# A nanobody against phosphinothricin N-acetyltransferase

The nanobody covers a patch of phosphinothricin N-acetyltransferase from Actinomycetota formed by a helix, the loop that follows it, and a neighbouring strand and loop. The surface mixes charged side chains, aromatic rings and exposed backbone.

Target: MRLAVVDDAEAMRTIYNHEVENHTTTLDLVPRTLEAQQDWIAQRSGAFSAVVAQLDDDDQEHGREHGTVVGFASLSPYRERAAYSTTVENSVYVSRAHGGRGIGRAMMDHLIEVARDSGFHSMIARIEASGEASLALHRACGFELVGIERQVGRKHRRWLDMAVMQLML

Starting nanobody: QVQLQESGGGLVQAGGSLRLSCAASGTISDFPFLGWYRQAPGKERELVAGIYGLINIKYADSVKSRFTISRDNAKNTVYLQMNSLKPEDTAVYYCAAMRSGSQGFGYWGQGTQVTVSS

The two are predicted to dock like this:
Amino acid sequence: MRLAVVDDAEAMRTIYNHEVENHTTTLDLVPRTLEAQQDWIAQRSGAFSAVVAQLDDDDQEHGREHGTVVGFASLSPYRERAAYSTTVENSVYVSRAHGGRGIGRAMMDHLIEVARDSGFHSMIARIEASGEASLALHRACGFELVGIERQVGRKHRRWLDMAVMQLML
Amino acid sequence: QVQLQESGGGLVQAGGSLRLSCAASGTISDFPFLGWYRQAPGKERELVAGIYGLINIKYADSVKSRFTISRDNAKNTVYLQMNSLKPEDTAVYYCAAMRSGSQGFGYWGQGTQVTVSS
Repeated sequence: MRLAVVDDAEAMRTIYNHEVENHTTTLDLVPRTLEAQQDWIAQRSGAFSAVVAQLDDDDQEHGREHGTVVGFASLSPYRERAAYSTTVENSVYVSRAHGGRGIGRAMMDHLIEVARDSGFHSMIARIEASGEASLALHRACGFELVGIERQVGRKHRRWLDMAVMQLML
Repeated sequence: QVQLQESGGGLVQAGGSLRLSCAASGTISDFPFLGWYRQAPGKERELVAGIYGLINIKYADSVKSRFTISRDNAKNTVYLQMNSLKPEDTAVYYCAAMRSGSQGFGYWGQGTQVTVSS
């Protein structure tokens, strides 16, 4: 686990844009450009952090001599009004090729620690309601369901429910 | 859409002070994050100081106690007071504002050069 740097942008963008194009894990409809991903990373260098999960490839048969980014996670402002400033929104993306290996949990545990150390009071996740793996991950991290926002999203010609989950810090 | 414009940079001797200003063309009181970043030649852009909401302020360790960030919502302006300047503080300084949400993007100013001579 380490902080994301701008040079991670293409690897992070590849993971993210796969979800944009093929799934409902994000409600973004348009893939990110490289420049947009770089800008997104640059702005997350303080209490609103971005981290990457990187596999060490020097002991593996992968043929990659620098580690492989297999996931990323972030904290972002929850809402715009200043009264919300003690709450952060988290997100986690793991490459589907590396799912089920505890990578998401490791990133979430790190983000929770960062949020506590930065003095935030709670974390909120918004999860498309059919995302059973993400819901299970957040429950395992101590998040509780606040509620379901019914049919607040539209993607791939489907109405999407958004589960709101919260961890008090 | 918000536009941010920095001013107040320049050349200063080590030990000196500068005050940067960032004027916004829109209302900044609703942004959950306002801050200053800097980028030295050949380096990545890094956070210098940020205001998170009303009262949460964070500084980079390298500038703690020497720099002070503040905001004036009536003037739509964010300030960075830089004291006890060192040559290592030489960089382009950027004002930034961040929108909410994990898909949210932010705004950058065009930057103002600060050069600290030894």

All structures and binding outcomes here are computed, not measured. Residues are numbered sequentially along each chain, without an antibody numbering scheme. Swaps are always in the nanobody, and each variant is compared with its parent, the best design so far.

## 1. Two positions in CDR3

With A96L+S100A, predicted affinity rises, and the variant becomes the parent. Ala96 only grazes target Gln43, whereas the longer leucine rests against it. Ala100 keeps serine's contacts with target Pro77, Arg79 and Glu80 and adds a backbone hydrogen bond to Glu80. Either swap could contribute.

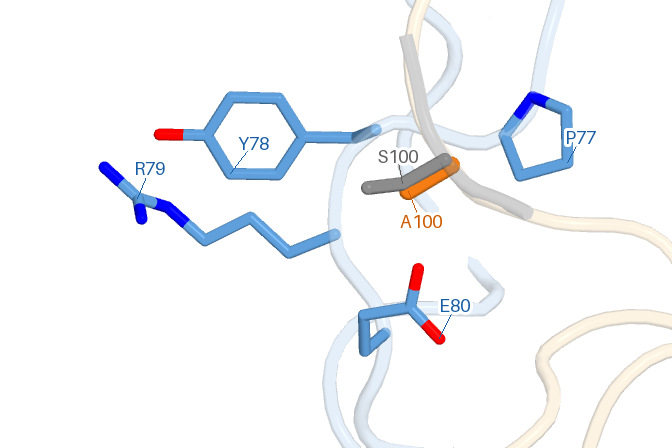
S100A beside target Pro77, Arg79 and Glu80, with the old side chain gray, the new one orange and the target blue. In every panel, a dashed line is a polar contact in that particular model; the text goes by what most predictions agree on, which may be fewer bonds.

## 2. The middle of CDR3

A100S+Q103N is predicted to be neutral, so the parent stays. The serine hydroxyl adds a hydrogen bond to target Glu80, while the shorter amide at 103 trades target Thr26 for Tyr16 and Arg32. Exposed polar groups may gain little by exchanging water for protein partners.

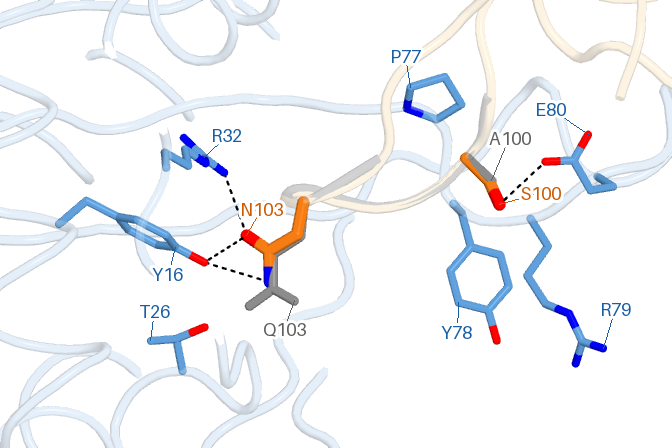
A100S and Q103N among target Tyr16, Thr26, Arg32 and Glu80.

## 3. CDR1 and CDR3

P32S+F105S is predicted to bind more weakly and is dropped. Ser32 gains hydrogen bonds to the backbone of target Arg79 and Glu80, but Ser105 gives up the ring's contact with target Ala36 and Trp40. Binder residues 100, 102 and 104 also lose backbone hydrogen bonds, so the cost may be spread along CDR3.

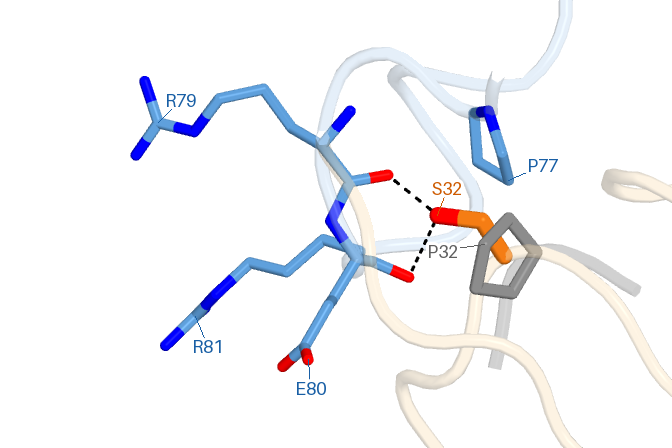
P32S near target Pro77, Arg79 and Glu80.

## 4. CDR2 and CDR3

Y52F+G101E comes out ahead in the prediction, and both swaps are kept. Glu101 retains glycine's backbone hydrogen bond with target Pro77, while its carboxylate forms a salt bridge with target Arg44 and a hydrogen bond to Ser76. Phe52 loses the hydrogen bond to target Ala47 but reaches Phe120 as well as Ala47 and Phe48. Charge pairing and aromatic contact may both help.

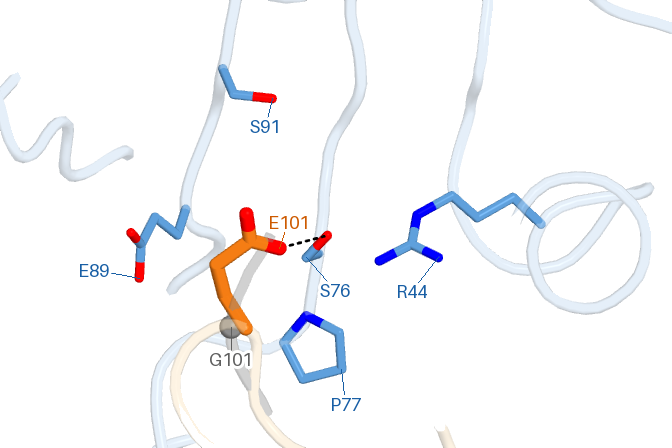
G101E among target Arg44, Ser76, Pro77 and Glu89.

## 5. All three loops

D30N+G53E+A100V+F105M is predicted to be severely damaging and is discarded. No reliable complex emerges. In the parent, Asp30 and Gly53 skim the target near Ala82, Ala100 touches target Arg79, and Phe105 lies along the helix. Added bulk at 53 or 100 could crowd the interface, but the cause is unresolved.

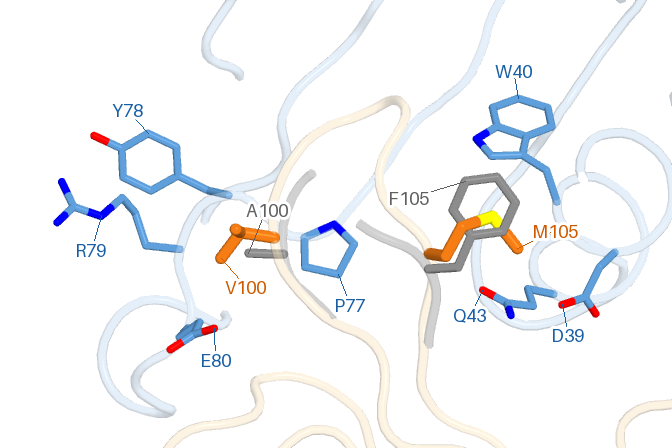
F105M and A100V with target Asp39, Trp40, Gln43 and Arg79.

## 6. Positions 31 and 101

Predicted affinity falls with F31Y+E101L, and the parent is retained. Leucine cannot replace the carboxylate's bonds to target Arg44 and Ser76, and it finds no stable contact. Tyr31 loses only a glancing touch on target Glu80, making position 101 the likelier cause.

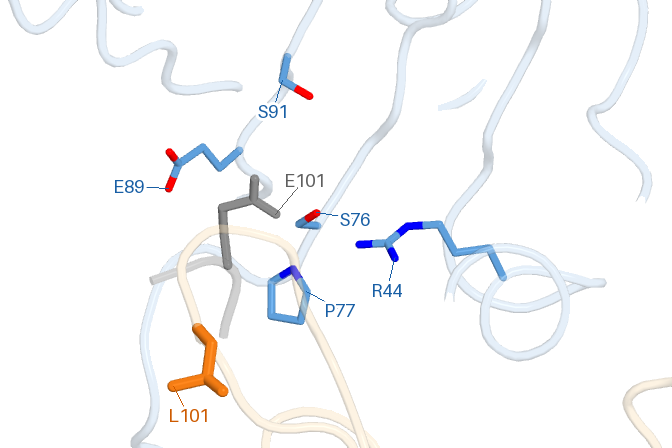
E101L beside target Arg44, Ser76 and Glu89.

## 7. Position 33 and CDR3

F33W+L96V+R99H+E101D comes out far behind in the prediction and is set aside. The binder cannot be placed with confidence. Aspartate keeps the charge at 101 but may fall short of target Arg44. Valine shortens the side chain facing target Gln43, tryptophan enlarges the ring facing target Phe48, and histidine replaces a marginal contact. Their effects cannot be separated.

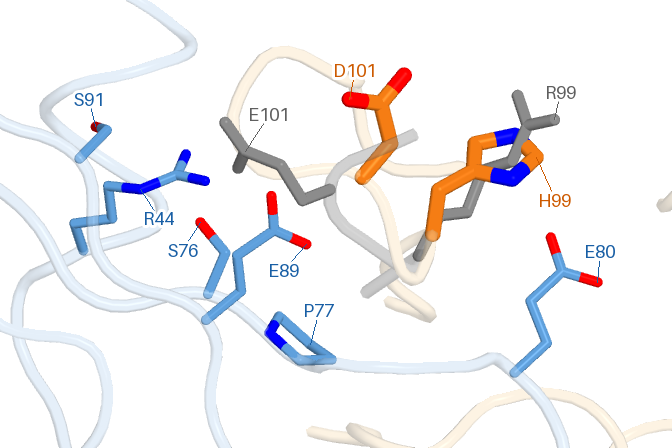
E101D and R99H near target Arg44, Ser76, Pro77 and Glu80.

## 8. CDR1 and CDR2

P32Y+F33I+L54I+I55V is predicted to be deleterious and is not kept. The binder shifts: Tyr32 leaves target Pro77 for Ala82 and Ser85, Ile33 loses phenylalanine's hold on target Ala47 and Phe48, and Ile54 moves from target Ala82 to Thr86. Position 55 stays out of contact. The original side chains may seat the binder better.

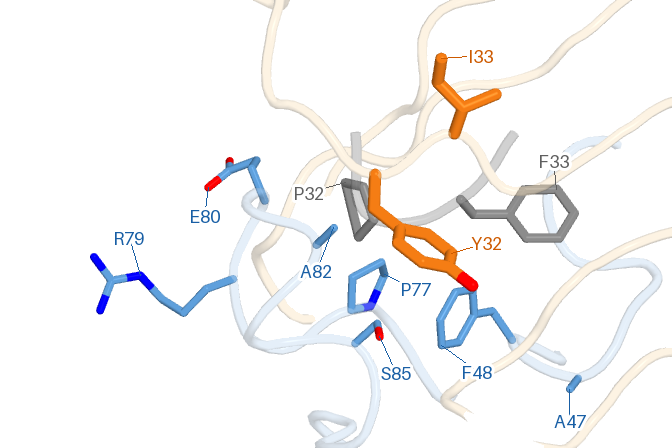
P32Y and F33I with target Ala47, Phe48, Pro77 and Ala82.

## 9. Positions 56 and 106

For N56L+G106N, predicted binding weakens, leaving the parent in place. Leu56 just brushes target Ser118. Asn106 bonds to target Gln43 through its side chain, where glycine uses its backbone. Binder residues 54, 101 and 103 lose some contacts, suggesting an unfavorable readjustment.

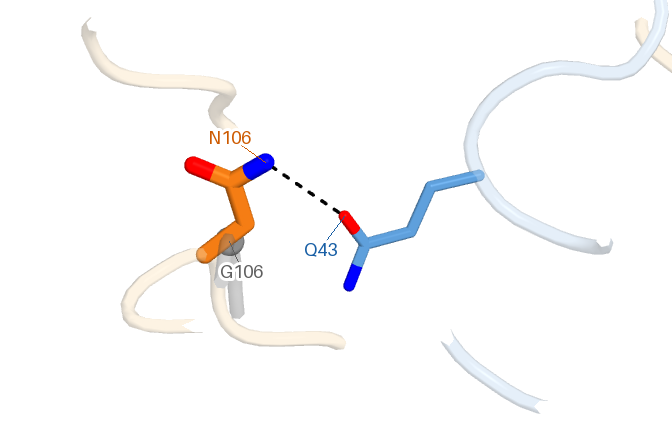
G106N beside target Gln43.

## 10. Positions 30, 56, 57 and 105

D30S+N56R+I57T+F105P is predicted to bind more tightly and becomes the parent. Arg56 reaches the backbone of target Ser118, where asparagine has no partner, and Ser30 makes a backbone hydrogen bond with target Arg81. Thr57 has no steady contact. Pro105 surrenders most of phenylalanine's contact with the helix, so the gain may arise elsewhere or from a stiffer loop.

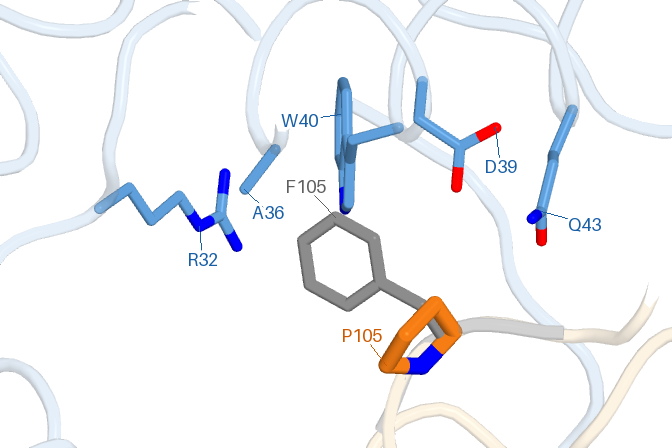
F105P facing target Ala36, Asp39, Trp40 and Gln43.

## 11. Positions 33 and 96

Predicted affinity drops sharply with F33Y+L96A, which is rejected. No dependable binding geometry is found. Tyrosine adds a hydroxyl to the ring that meets target Ala47 and Phe48, and alanine removes the reach to target Gln43. Since the starting design docks with Ala96, the hydroxyl is suspect, though untested alone.

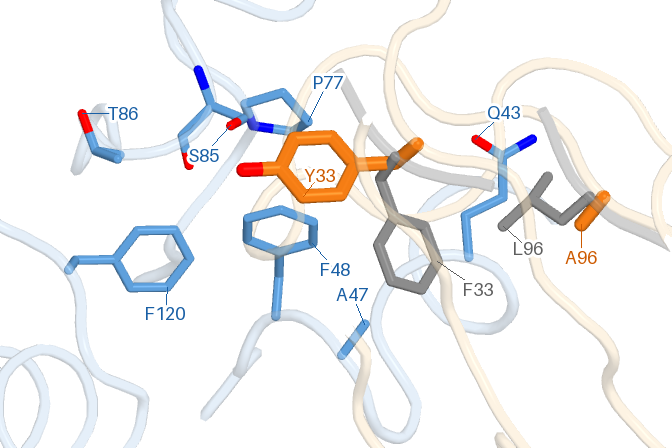
F33Y and L96A laid onto the parent's pose, near target Gln43, Ala47 and Phe48.

## 12. Two positions in CDR2

F52Y+R56N is predicted to bind far more weakly, and the parent stands. Tyr52 keeps target Phe120 but loses Ala47 and Phe48, while Asn56 cannot reach target Ser118. Both residues occur in the starting design, so the penalty probably depends on the surrounding sequence.

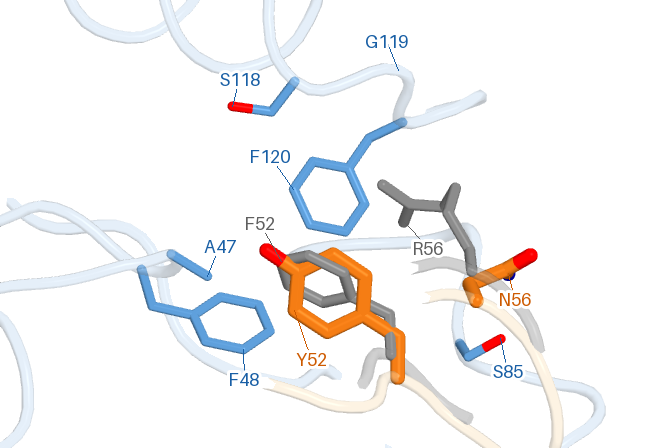
F52Y and R56N with target Ala47, Phe48, Ser118 and Phe120.

## 13. Positions 30 and 103

S30D+Q103N leaves predicted affinity about the same and is not adopted. Asp30 loses the backbone bond with target Arg81, while Asn103 preserves glutamine's hydrogen bond to target Glu80. Binder Ala100 gains contact with Glu80, perhaps compensating.

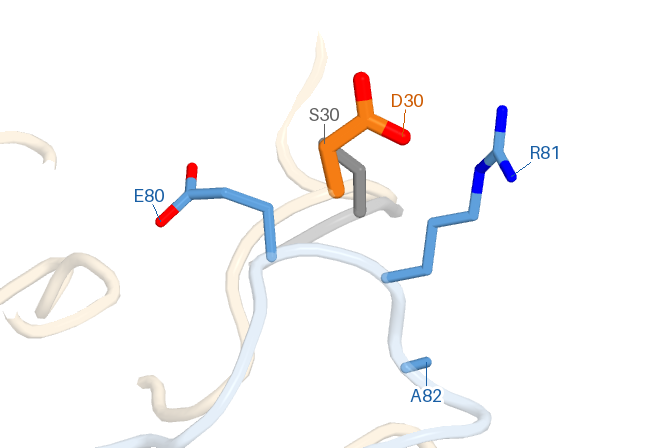
S30D near target Glu80, Arg81 and Ala82.

## 14. Positions 30 and 105

S30D+P105L is predicted to be advantageous, and both swaps carry forward. Asp30 again only skims the target, but Leu105 nestles against target Ala36, Asp39 and Trp40, regaining the surface that proline leaves open. Because S30D also appears in the neutral variant 13, this nonpolar contact is the probable source of the gain.

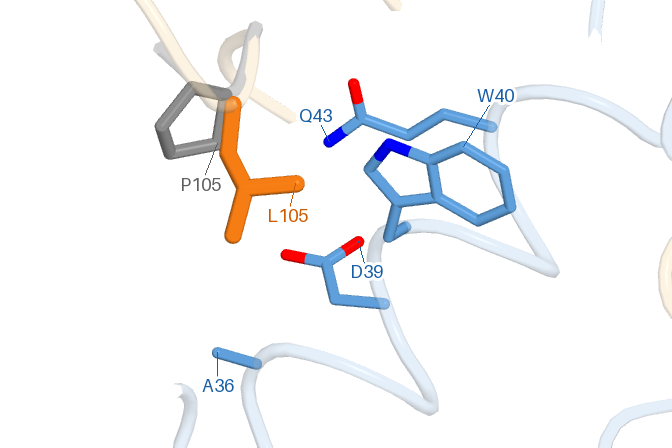
P105L against target Ala36, Asp39 and Trp40.

## 15. Positions 52 and 101

F52Y+E101G comes out behind in the prediction and is not retained. Tyr52 keeps all of phenylalanine's partners this time. Gly101 offers backbone hydrogen bonds to target Arg44 and Pro77 but loses the salt bridge and the Ser76 bond. That points toward the missing carboxylate, although binder Lys58, Gln103 and Leu105 also lose contacts.

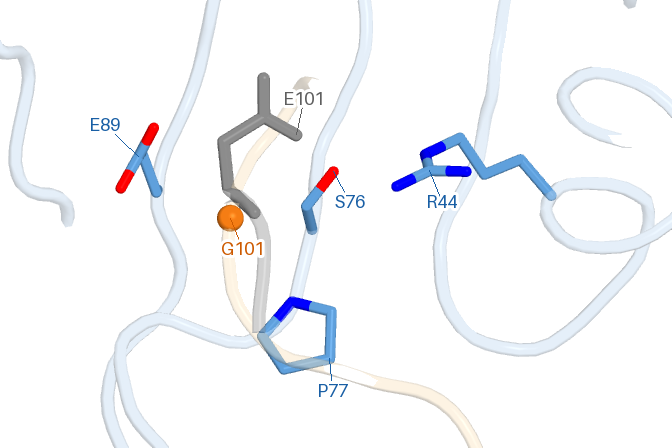
E101G beside target Arg44, Ser76 and Pro77.

## The resulting design

Variant 14 is the best overall. It differs from the start by Y52F+N56R+I57T+A96L+S100A+G101E+F105L and is predicted to bind far more tightly, with a confidently modelled interface.

Final nanobody: QVQLQESGGGLVQAGGSLRLSCAASGTISDFPFLGWYRQAPGKERELVAGIFGLIRTKYADSVKSRFTISRDNAKNTVYLQMNSLKPEDTAVYYCLAMRAESQGLGYWGQGTQVTVSS

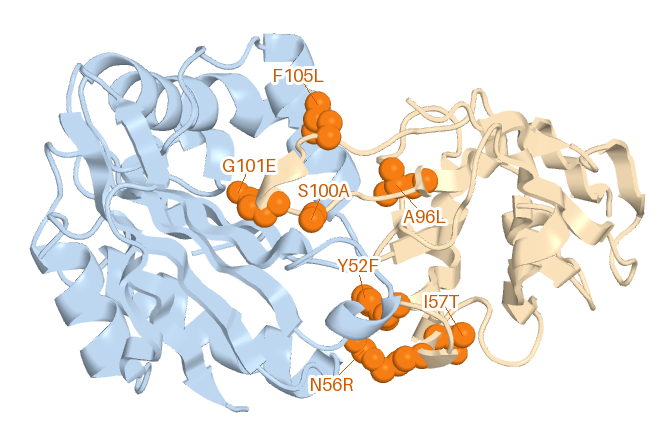
The final complex, with the target pale blue, the binder pale orange and side chains that differ from the start as orange spheres.

## What the target favors

The predictions favor a glutamate at binder position 101, paired with target Arg44 and Ser76, amid nonpolar contacts. Phenylalanines at 33 and 52 cover target Ala47 and Phe48, with Met98 also touching Phe48. Leucines at 96 and 105 lie along the target helix beside framework Trp108. At the edge, a long hydrogen-bond donor, Arg56, reaches the backbone of target Ser118. Positions 30, 100 and 103 appear to tolerate the modest polar swaps tried.

The predictions argue against removing or shortening the acid at 101, replacing Phe33 or Pro32, shrinking Leu96, or adding a side chain at Gly106. Because swaps always come in groups, these preferences are inferences. Extra hydrogen bonds alone do not reliably improve predicted binding.